A glutamate on a helix of coenzyme PQQ synthesis protein D (PqqD), from Bacillaceae, accepts hydrogen bonds from the light-chain backbone of the starting antibody Fv, while nonpolar side chains of CDR-L1 and CDR-H3 cover the surface beside it. All structures and binding outcomes here come from computed interfaces, not from measurement.

Target: MKMLSVDKLSMETTIVQSPGNIISDMDGETVMISIDNGKYYNLGTIGGHIWKSIKIPITINKLISKLTSEFDVEISECQQEVIPFLEQLLNENIIKIEKGL

Starting Fv: VH: EVQLVESGGGLVQPGGSLRLSCAASGFTISDDTMNWVRQAPGKGLEWVGEIQYKSLPYTTHYAESVKGRFTISRDDSKNSLYLQMNSLKTEDTAVYYCARDTEQLIRYLGTDDDDDPWGQGTTVTVSS VL: DIVMTQTPLSLSVTPGQPASISCKSSQSLKKFLVRNTLNWVLQKPGQSPQRLIYEISNRASGVPDRFSGSGSGTDFTLKISRVEAEDVGVYYCMQTKKGITFGQGTKLEIK

The predicted pose of the binder on its target:
């Protein structure tokens, strides 16, 4: 049974890595082992870059700005792809919402 | 198991209205973009429209052929998808399917690697 | 809109022989995060459509390894190395980058 989705993520939401995951680089892709979930994941190349970018708490707005400055991608396309990716990570408890400042 | 069941089809005159329903079981649609797809008799598959999930936030998109006449809605608490069809034309005669579209950005996961199931369809006939 | 063009539209194949279906998109199906948004769907006679290939080359669960997908950019190919009687049906390429668009379909028949 799929877990219930989290409440709406917004551009002001602050996210950060959850601890306890093991990371490996495999041909430029990021592979992760979650001991808590008993699963492994392939985040891909861009997903691995996002993972590194959220080692320190960051708002989704700032993450999108960072990605659009580093990659040739339109802001709207970036948002449309990155938000579902973060939702999947959040649903797996691999990232967490940091309570606001 | 994972299942989608469409209902609400029938015979209707041009200019009429129908509301189709799609009930999901074996999974919760709350995290999924849901789609309507139709197939006219003897023809290929044609996308009707989509409704995204809460975080995107429930944004809808429609094929040009149905824009302004059809409305997609969802009720996540009832695990159901709906298609309101107004101003029906004979060209809208088709079998209507609902379908889940789960974007698989993270591979190797059990439930996230599930097939994108299709329902059995419900038949809409628009004829005078 | 993204237009998907399939060739051929019908195919009659002797059992055991290979088959190949081409699909061209009017624009790139690559997305930023998702590797690619090209899929193949099979509709067997009297059945609902079912996913055959996702992300160009990945077989869906239960799909035999005689099916393979390939391609890049705007040009994609589905191959069946040895056609069997159970493979009859209509094959659609399908993009999911912007909404969903299907090719016209390729009807596969046994000779």
């Amino acid at each position: 049974m799929k877990m219930l989705s989290v409440d709406k993520l917004s551009m002001e939401t602050t996210i950060v890595q959850s601890p306890g995951n093991i990371i490996s680089d495999m041909d430029g892709e990021t592979v992760m082992i979650s001991i808590d979930n008993g699963k492994y994941y392939n985040l891909g190349t861009i997903g691995g870059h996002i993972w590194k970018s959220i080692k320190i708490p960051i708002t989704i707005n700032k993450l999108i700005s960072k990605l659009t400055s580093e990659f040739d991608v339109e802001i709207s396309e970036c948002q449309q792809e990155v938000i579902p990716f973060l939702e999947q990570l959040l649903n797996e408890n691999i990232i967490k919402i940091e309570k606001g400042l | 198991e994972v299942q989608l069941v469409e209902s609400g089809g029938g015979l209707v005159q041009p200019g009429g209205s129908l509301r189709l329903s799609c009930a999901a079981s074996g999974f919760t649609i709350s995290d999924d973009t849901m789609n309507w797809v139709r197939q006219a008799p003897g023809k290929g598959l044609e996308w009707v429209g989509e409704i995204q999930y809460k975080s995107l936030p429930y944004t809808t998109h429609y094929a040009e052929s149905v824009k302004g006449r059809f409305t997609i809605s969802r009720d996540d608490s009832k695990n159901s998808l709906y298609l309101q069809m107004n101003s029906l034309k004979t060209e809208d005669t088709a079998v209507y399917y609902c379908a889940r579209d789960t974007e698989q950005l993270i591979r190797y996961l059990g439930t996230d690697d599930d097939d994108d199931p299709w329902g059995q369809g419900t038949t809409v006939t628009v004829s005078s | 809109d993204i237009v998907m063009t399939q060739t051929p539209l019908s195919l009659s194949v002797t059992p055991g022989q290979p088959a190949s279906i081409s699909c061209k998109s009017s624009q790139s199906l690559k997305k930023f995060l998702v590797r690619n948004t090209l899929n193949w769907v099979l509709q067997k006679p009297g059945q609902s459509p079912q996913r055959l290939i996702y992300e160009i080359s990945n077989r869906a669960s239960g799909v035999p390894d005689r099916f393979s997908g390939s391609g890049s950019g705007t040009d994609f190919t589905l191959k069946i190395s040895r056609v069997e009687a159970e493979d009859v049906g209509v094959y659609y390429c399908m993009q999911t980058k912007k909404g969903i668009t299907f090719g016209q379909g390729t009807k596969l028949e046994i000779k």

Numbering is sequential along each chain. H: and L: mark heavy- and light-chain residues, and target residues have no prefix. Each design is built on and compared with the baseline, the best design so far, and only improvements carry forward.

Under H:Y53→K and L:F32→Y, predicted binding is far worse. In the baseline, H:Y53 lies against E87, and L:F32 sits among I46, F71, V73 and C78. A hydroxyl may suit that nonpolar pocket poorly, but the design cannot be placed reliably, and neither replacement is isolated.

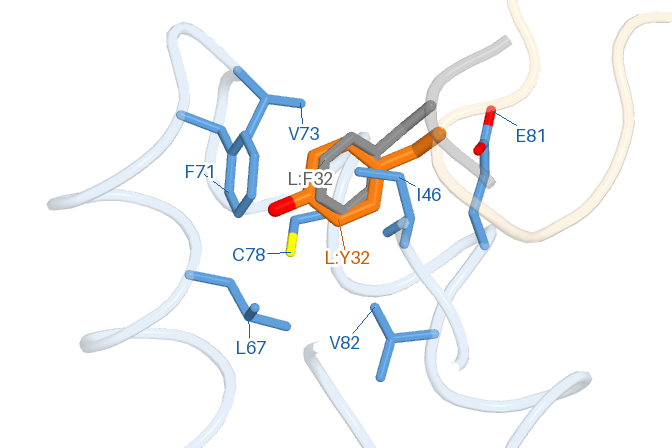
L:F32→Y, with the old side chain gray, the new one orange, and target residues including I46, F71 and V73 blue. Only one of the repeated predictions is pictured each time, with dashes for its possible hydrogen bonds; the discussion ignores those that don't recur across predictions.

The model suggests that H:S30→H with L:V34→R leaves affinity about where it was. The histidine only grazes D7, and the arginine brushes E81 without keeping the valine's backbone hydrogen bond. Elsewhere, L:R35 gains a salt bridge to E29 and H:L56 leaves P84.

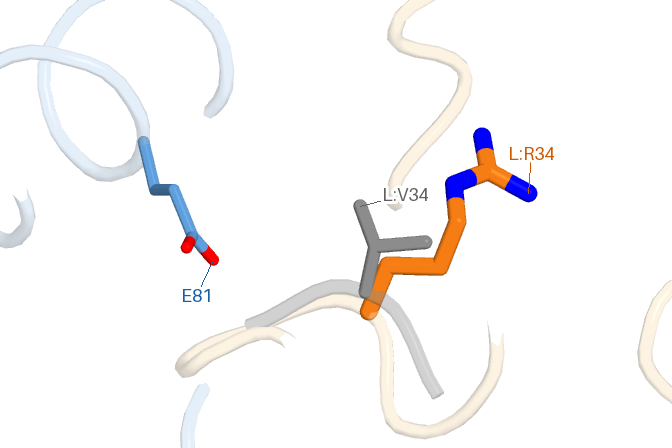
L:V34→R beside E81.

One would expect the design with H:S55→H and L:L33→K to bind far more weakly than the baseline. H:S55 originally hydrogen-bonds to E87, and L:L33 rests against I46, I50, E81 and F85. No dependable pose emerges, plausibly because a charge is costly to bury in the leucine's largely hydrophobic site.

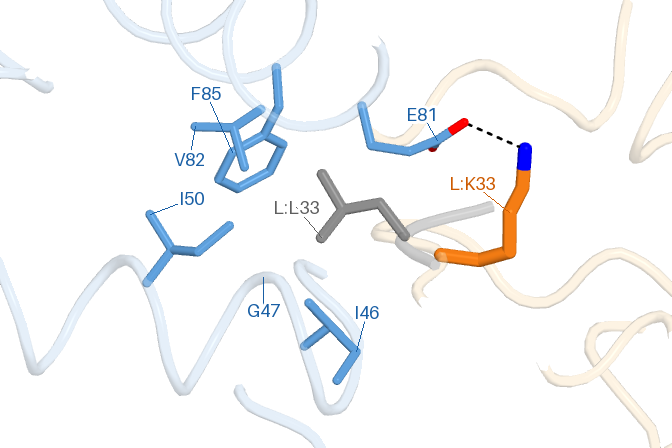
L:L33→K with I46, I50, E81 and F85.

With H:L56→F and H:P57→W, computed binding is essentially unaffected. The phenylalanine exchanges I83 for Q80 while keeping P84, and the tryptophan reaches K8 where proline had no steady partner. Loss of the backbone bond from L:V34 to E81 may offset the added packing.

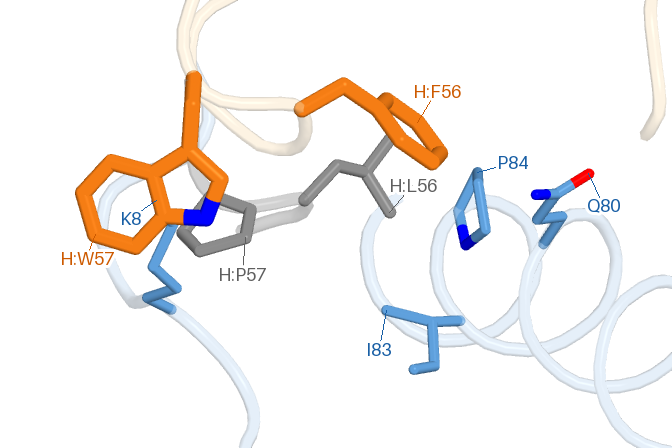
H:L56→F and H:P57→W with K8, Q80, I83 and P84.

Modelling indicates that H:T28→D with H:L109→I leaves affinity little changed. H:D28, like the threonine, makes no lasting contact. The isoleucine keeps Y41 and trades E92 for packing and a main-chain hydrogen bond with Y40, while L:V34 again loses its bond to E81.

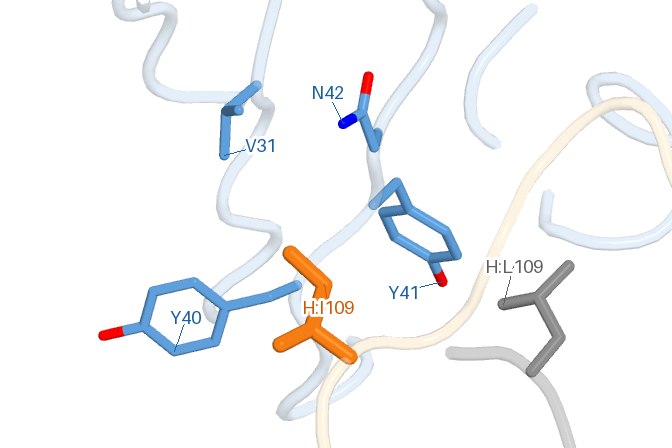
H:L109→I near Y40, Y41 and N42, with the old binder overlaid on the new pose.

The design carrying H:S55→Y, H:P57→E and H:T102→Q is expected to bind about as tightly as the baseline. The tyrosine gives up serine's hydrogen bond to E87 for one to N91 and spreads over P84, E87, Q88 and N91. H:E57 skims K8, and H:Q102 finds no regular partner. L:R35 pairs with E29, but L:L33 slips off I50, so gains and losses may cancel.

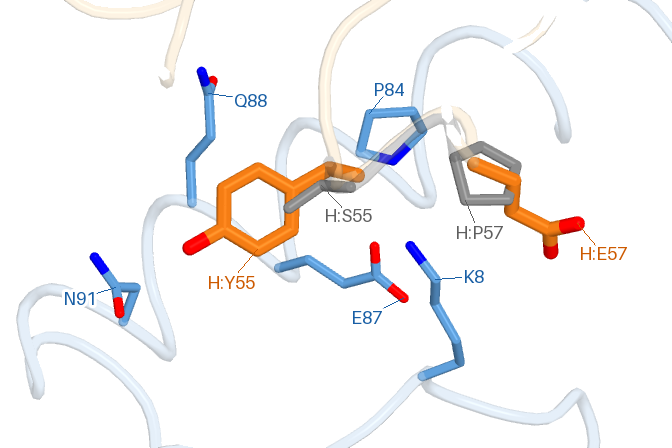
H:S55→Y and H:P57→E near K8, E87 and N91, with the old binder overlaid on the new pose.

Under H:S55→D and L:K31→N, predicted binding is worse. The serine's bond to E87 gives way to a faint contact with K2, and the lysine's packing on E81 to glancing contacts with E77 and E81. The pose shifts, with L:R35 reaching E29. Repulsion between the aspartate and E87 is one possible cause of the decline.

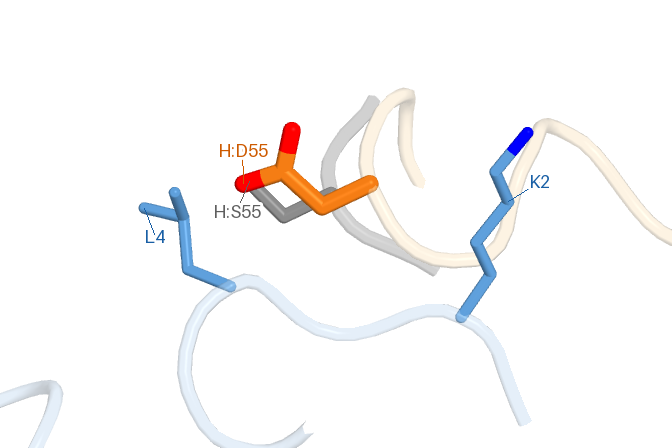
H:S55→D near K2 and L4, with the old binder overlaid on the new pose.

The model suggests that H:Q52→F with H:L109→E leaves affinity higher than before. The phenyl ring offers a broad face to Q80, which the glutamine scarcely reached, and H:L105 gains a backbone hydrogen bond to Q88. The glutamate surrenders leucine's packing on Y41 and E92 and only skirts G38 and Y40, so its own contacts explain no benefit. Both replacements enter the baseline.

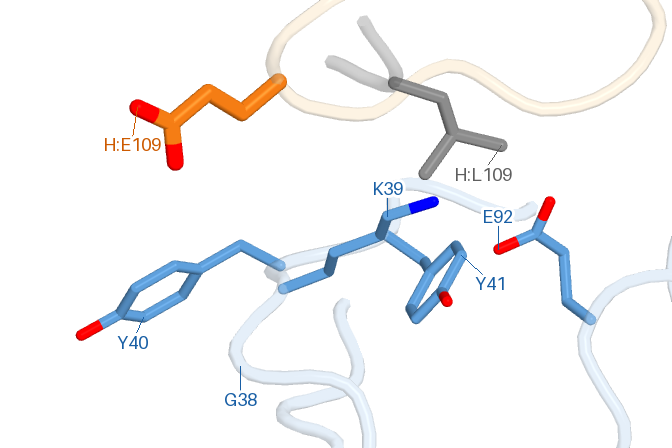
H:L109→E with G38, Y40, Y41 and E92.

One would expect H:L105→Q, L:K31→F and L:L33→T together to weaken binding greatly. Beforehand, H:L105 covers P84, F85 and Q88, L:K31 leans on E81, and L:L33 fills the patch around I46, I50, V82 and F85. The new arrangement is uncertain, but making both leucines polar probably removes hydrophobic cover from F85.

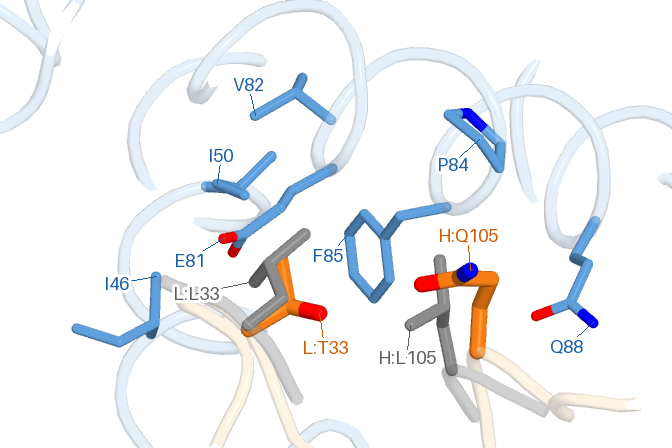
L:L33→T and H:L105→Q with I46, I50, P84, F85 and Q88.

With H:L105→Q and L:F32→Y, modelled binding is worse. The glutamine retains P84 and F85 and hydrogen-bonds to Q88 but no longer packs against it. The tyrosine keeps I46, F71 and V73 while losing L67, C78, V82 and the backbone bond to E77. Added polarity at either site may outweigh new contacts of H:Y53 with E87 and H:Y108 with E92.

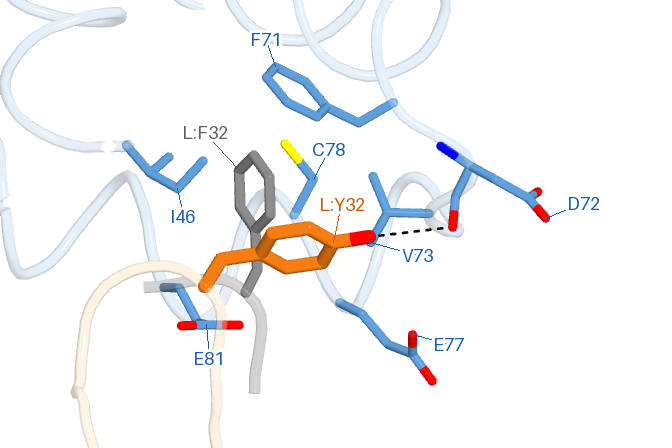
L:F32→Y with I46, F71, V73 and E81.

Computation suggests that H:I106→K, H:R107→Q and L:L33→Q leave affinity far lower than before. In the baseline, H:I106 nestles among Y41, L43, F85, Q88 and L89, the main chain of H:R107 pairs with that of N42, and L:L33 occupies the adjoining patch. No trustworthy pose results, perhaps because polar groups now face both hydrophobic sites.

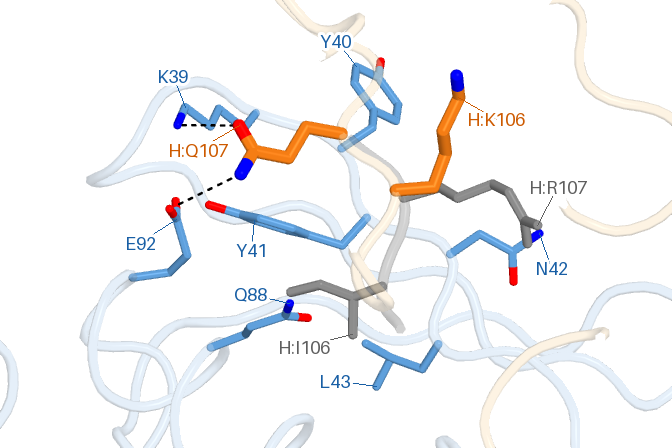
H:I106→K and H:R107→Q with Y41, N42, L43 and Q88.

The design with H:F52→H and L:F32→M is expected to bind more weakly than the baseline. The smaller, more polar histidine hardly reaches Q80. The methionine holds I46, F71 and C78 but loses L67, V73, V82 and the backbone bond to E77. H:K54 gains K8, and either replacement could account for the decline.

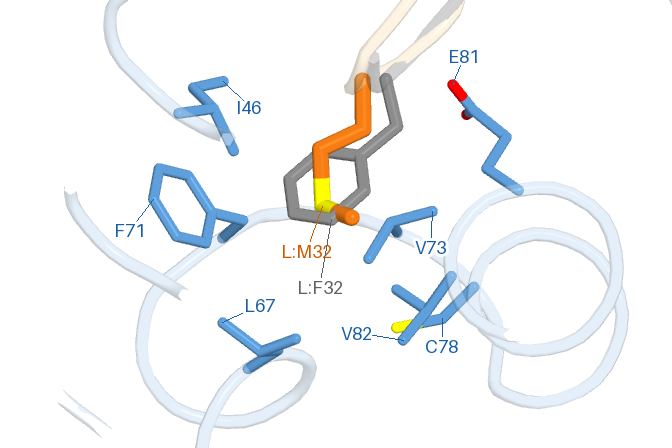
L:F32→M with I46, L67, F71 and C78.

Under H:R107→N and L:L33→E, predicted binding is far worse. The arginine's bond to N42 uses only backbone, whereas the leucine's side chain lies against I46, I50, V82 and F85. A carboxylate there would be poorly solvated and close to E81, which may explain why the design finds no convincing placement.

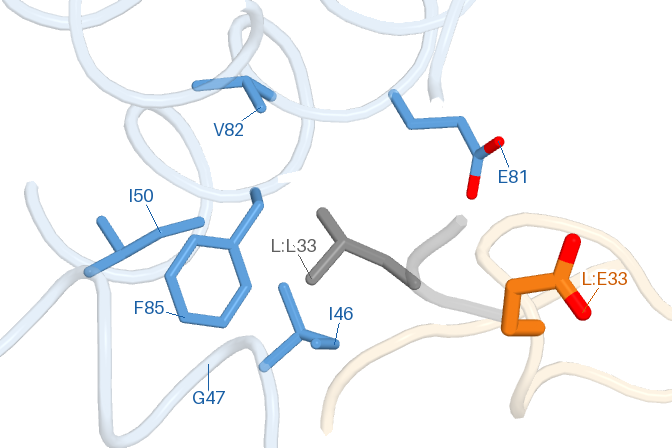
L:L33→E near I46, I50, E81 and F85, with the variant overlaid on the earlier pose.

The model suggests that L:F32→L with L:R35→N leaves affinity roughly where it was. Leucine keeps I46, F71 and the backbone bond to E81, but the remaining pocket contacts, the L:R35 salt bridge to E29 and the L:V34 bond to E81 disappear. The contacts do not explain this tolerance, although leucine does preserve the position's nonpolar character.

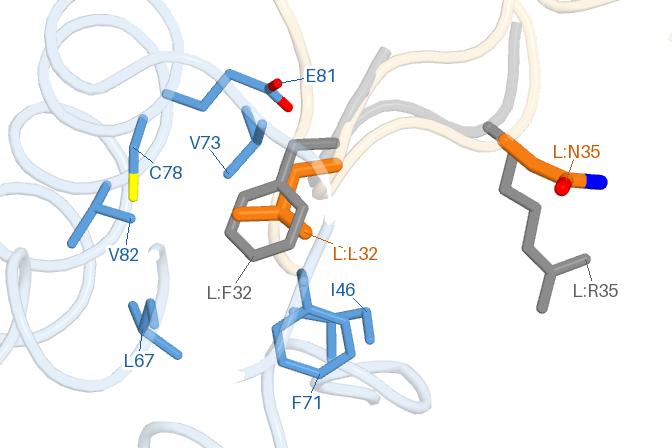
L:F32→L and L:R35→N, shown with I46, F71 and E81.

One would expect the design with H:T111→A, L:K31→R and L:R35→S to bind about as tightly as the baseline. Neither H:T111 nor its alanine engages the target steadily. L:R31 adds a salt bridge to its packing on E81, possibly balancing the one to E29 lost with L:R35. H:Y53 and H:Y108 pick up E87 and E92 respectively, while L:V34 loses its bond to E81.

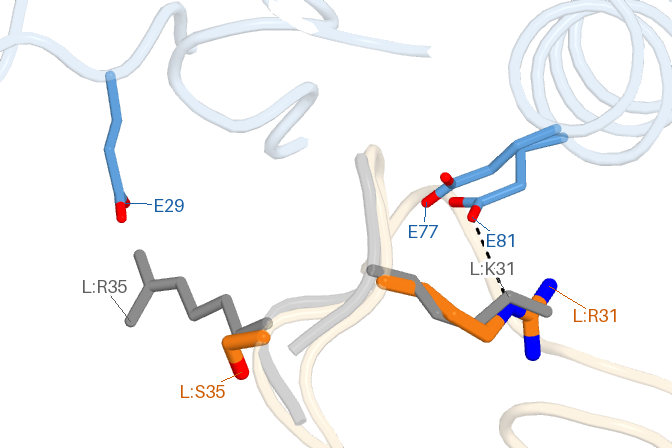
L:K31→R and L:R35→S with E29, E77 and E81.

With H:E103→I, H:L105→F and L:V34→T, computed binding is better. H:I103 forms a backbone hydrogen bond to Q88, which the glutamate merely grazed. H:F105 keeps the leucine's contacts and extends to E81. The hydroxyl of L:T34 adds a hydrogen bond to E81 alongside the backbone one, and L:K31 and L:F32 settle against E77. Any of these may contribute, and all three replacements join the baseline.

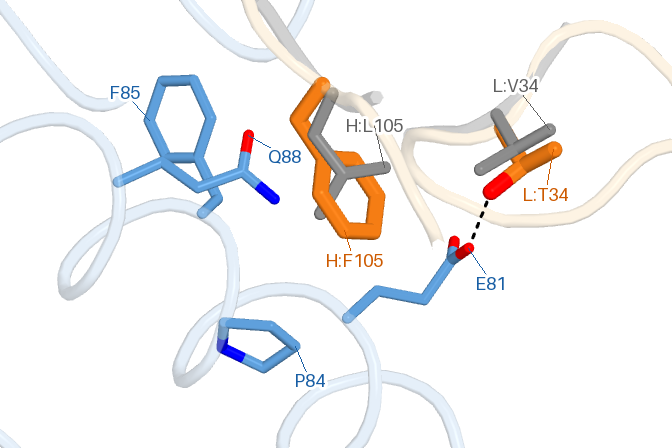
H:L105→F and L:V34→T with E81, P84, F85 and Q88.

Modelling indicates that H:F52→L, H:Y108→R and L:F32→M leave affinity lower than before. The leucine loses Q80, and the methionine loses F71 and E77. The arginine keeps Y41 and exchanges K39 for a salt bridge to E92. L:R35 gains hydrogen bonds to N42, but H:L56 leaves Q80 and L:K31 leaves E77, so the new polar contacts apparently fail to repay the lost packing.

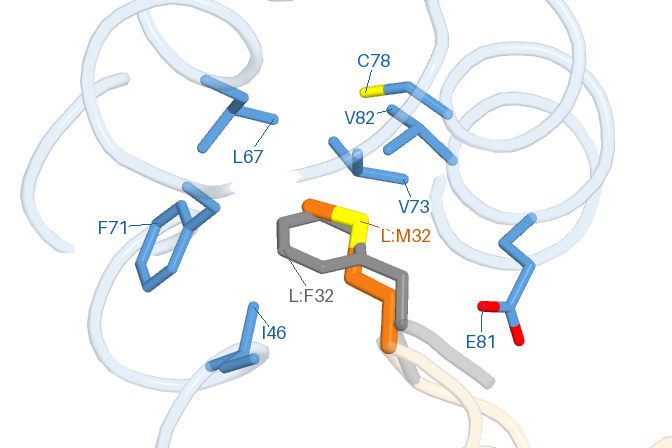
L:F32→M with I46, L67, F71, V73 and V82.

The design with H:I106→V and H:R107→K is expected to bind about as tightly as the baseline. The shorter valine loses L43 but retains Y41, F85, Q88 and L89 and gains a backbone bond to Q88. The lysine's main chain pairs with N42, which the arginine only brushed. Both replacements conserve side-chain character, which probably explains the tolerance.

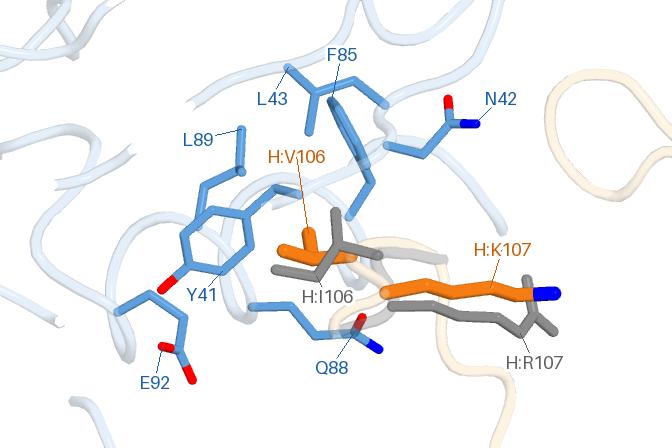
H:I106→V and H:R107→K with Y41, N42, F85 and L89.

The best design overall carries H:Q52→F, H:E103→I, H:L105→F, H:L109→E and L:V34→T. It is predicted to bind far better than the starting Fv, and its interface is modelled with moderate confidence.

Final Fv: VH: EVQLVESGGGLVQPGGSLRLSCAASGFTISDDTMNWVRQAPGKGLEWVGEIFYKSLPYTTHYAESVKGRFTISRDDSKNSLYLQMNSLKTEDTAVYYCARDTIQFIRYEGTDDDDDPWGQGTTVTVSS VL: DIVMTQTPLSLSVTPGQPASISCKSSQSLKKFLTRNTLNWVLQKPGQSPQRLIYEISNRASGVPDRFSGSGSGTDFTLKISRVEAEDVGVYYCMQTKKGITFGQGTKLEIK

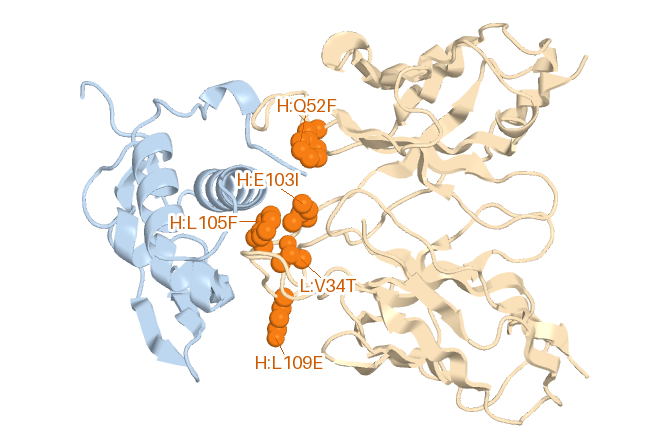
The final complex, with the target pale blue, the binder pale orange, and side chains that differ from the start as orange spheres.

The predictions favor hydrophobic cover of the surface around F85, edged by hydrogen bonds to E81, E87 and Q88, although every positional preference is inferred from combined replacements. In CDR-L1 they favor L:L33 against I46, I50 and F85, L:F32 in the F71 pocket with leucine tolerated, and backbone donors directed at E81, supplemented by a small hydroxyl side chain such as L:T34. In CDR-H3 they favor a large nonpolar residue such as H:F105 over P84 and F85, and a branched aliphatic one, H:I106 or valine, between Y41 and L89. In CDR-H2 they favor the ring of H:F52 on Q80 and a hydroxyl-bearing residue such as H:S55 near E87.

The replacements most clearly to avoid are polar or charged ones at L:L33, which always accompany a large predicted loss. Designs with glutamine at H:105, lysine at H:106, aspartate or histidine at H:55, or tyrosine or methionine at L:32 are also predicted to bind more weakly, and extra salt bridges at the rim bring no evident computed gain.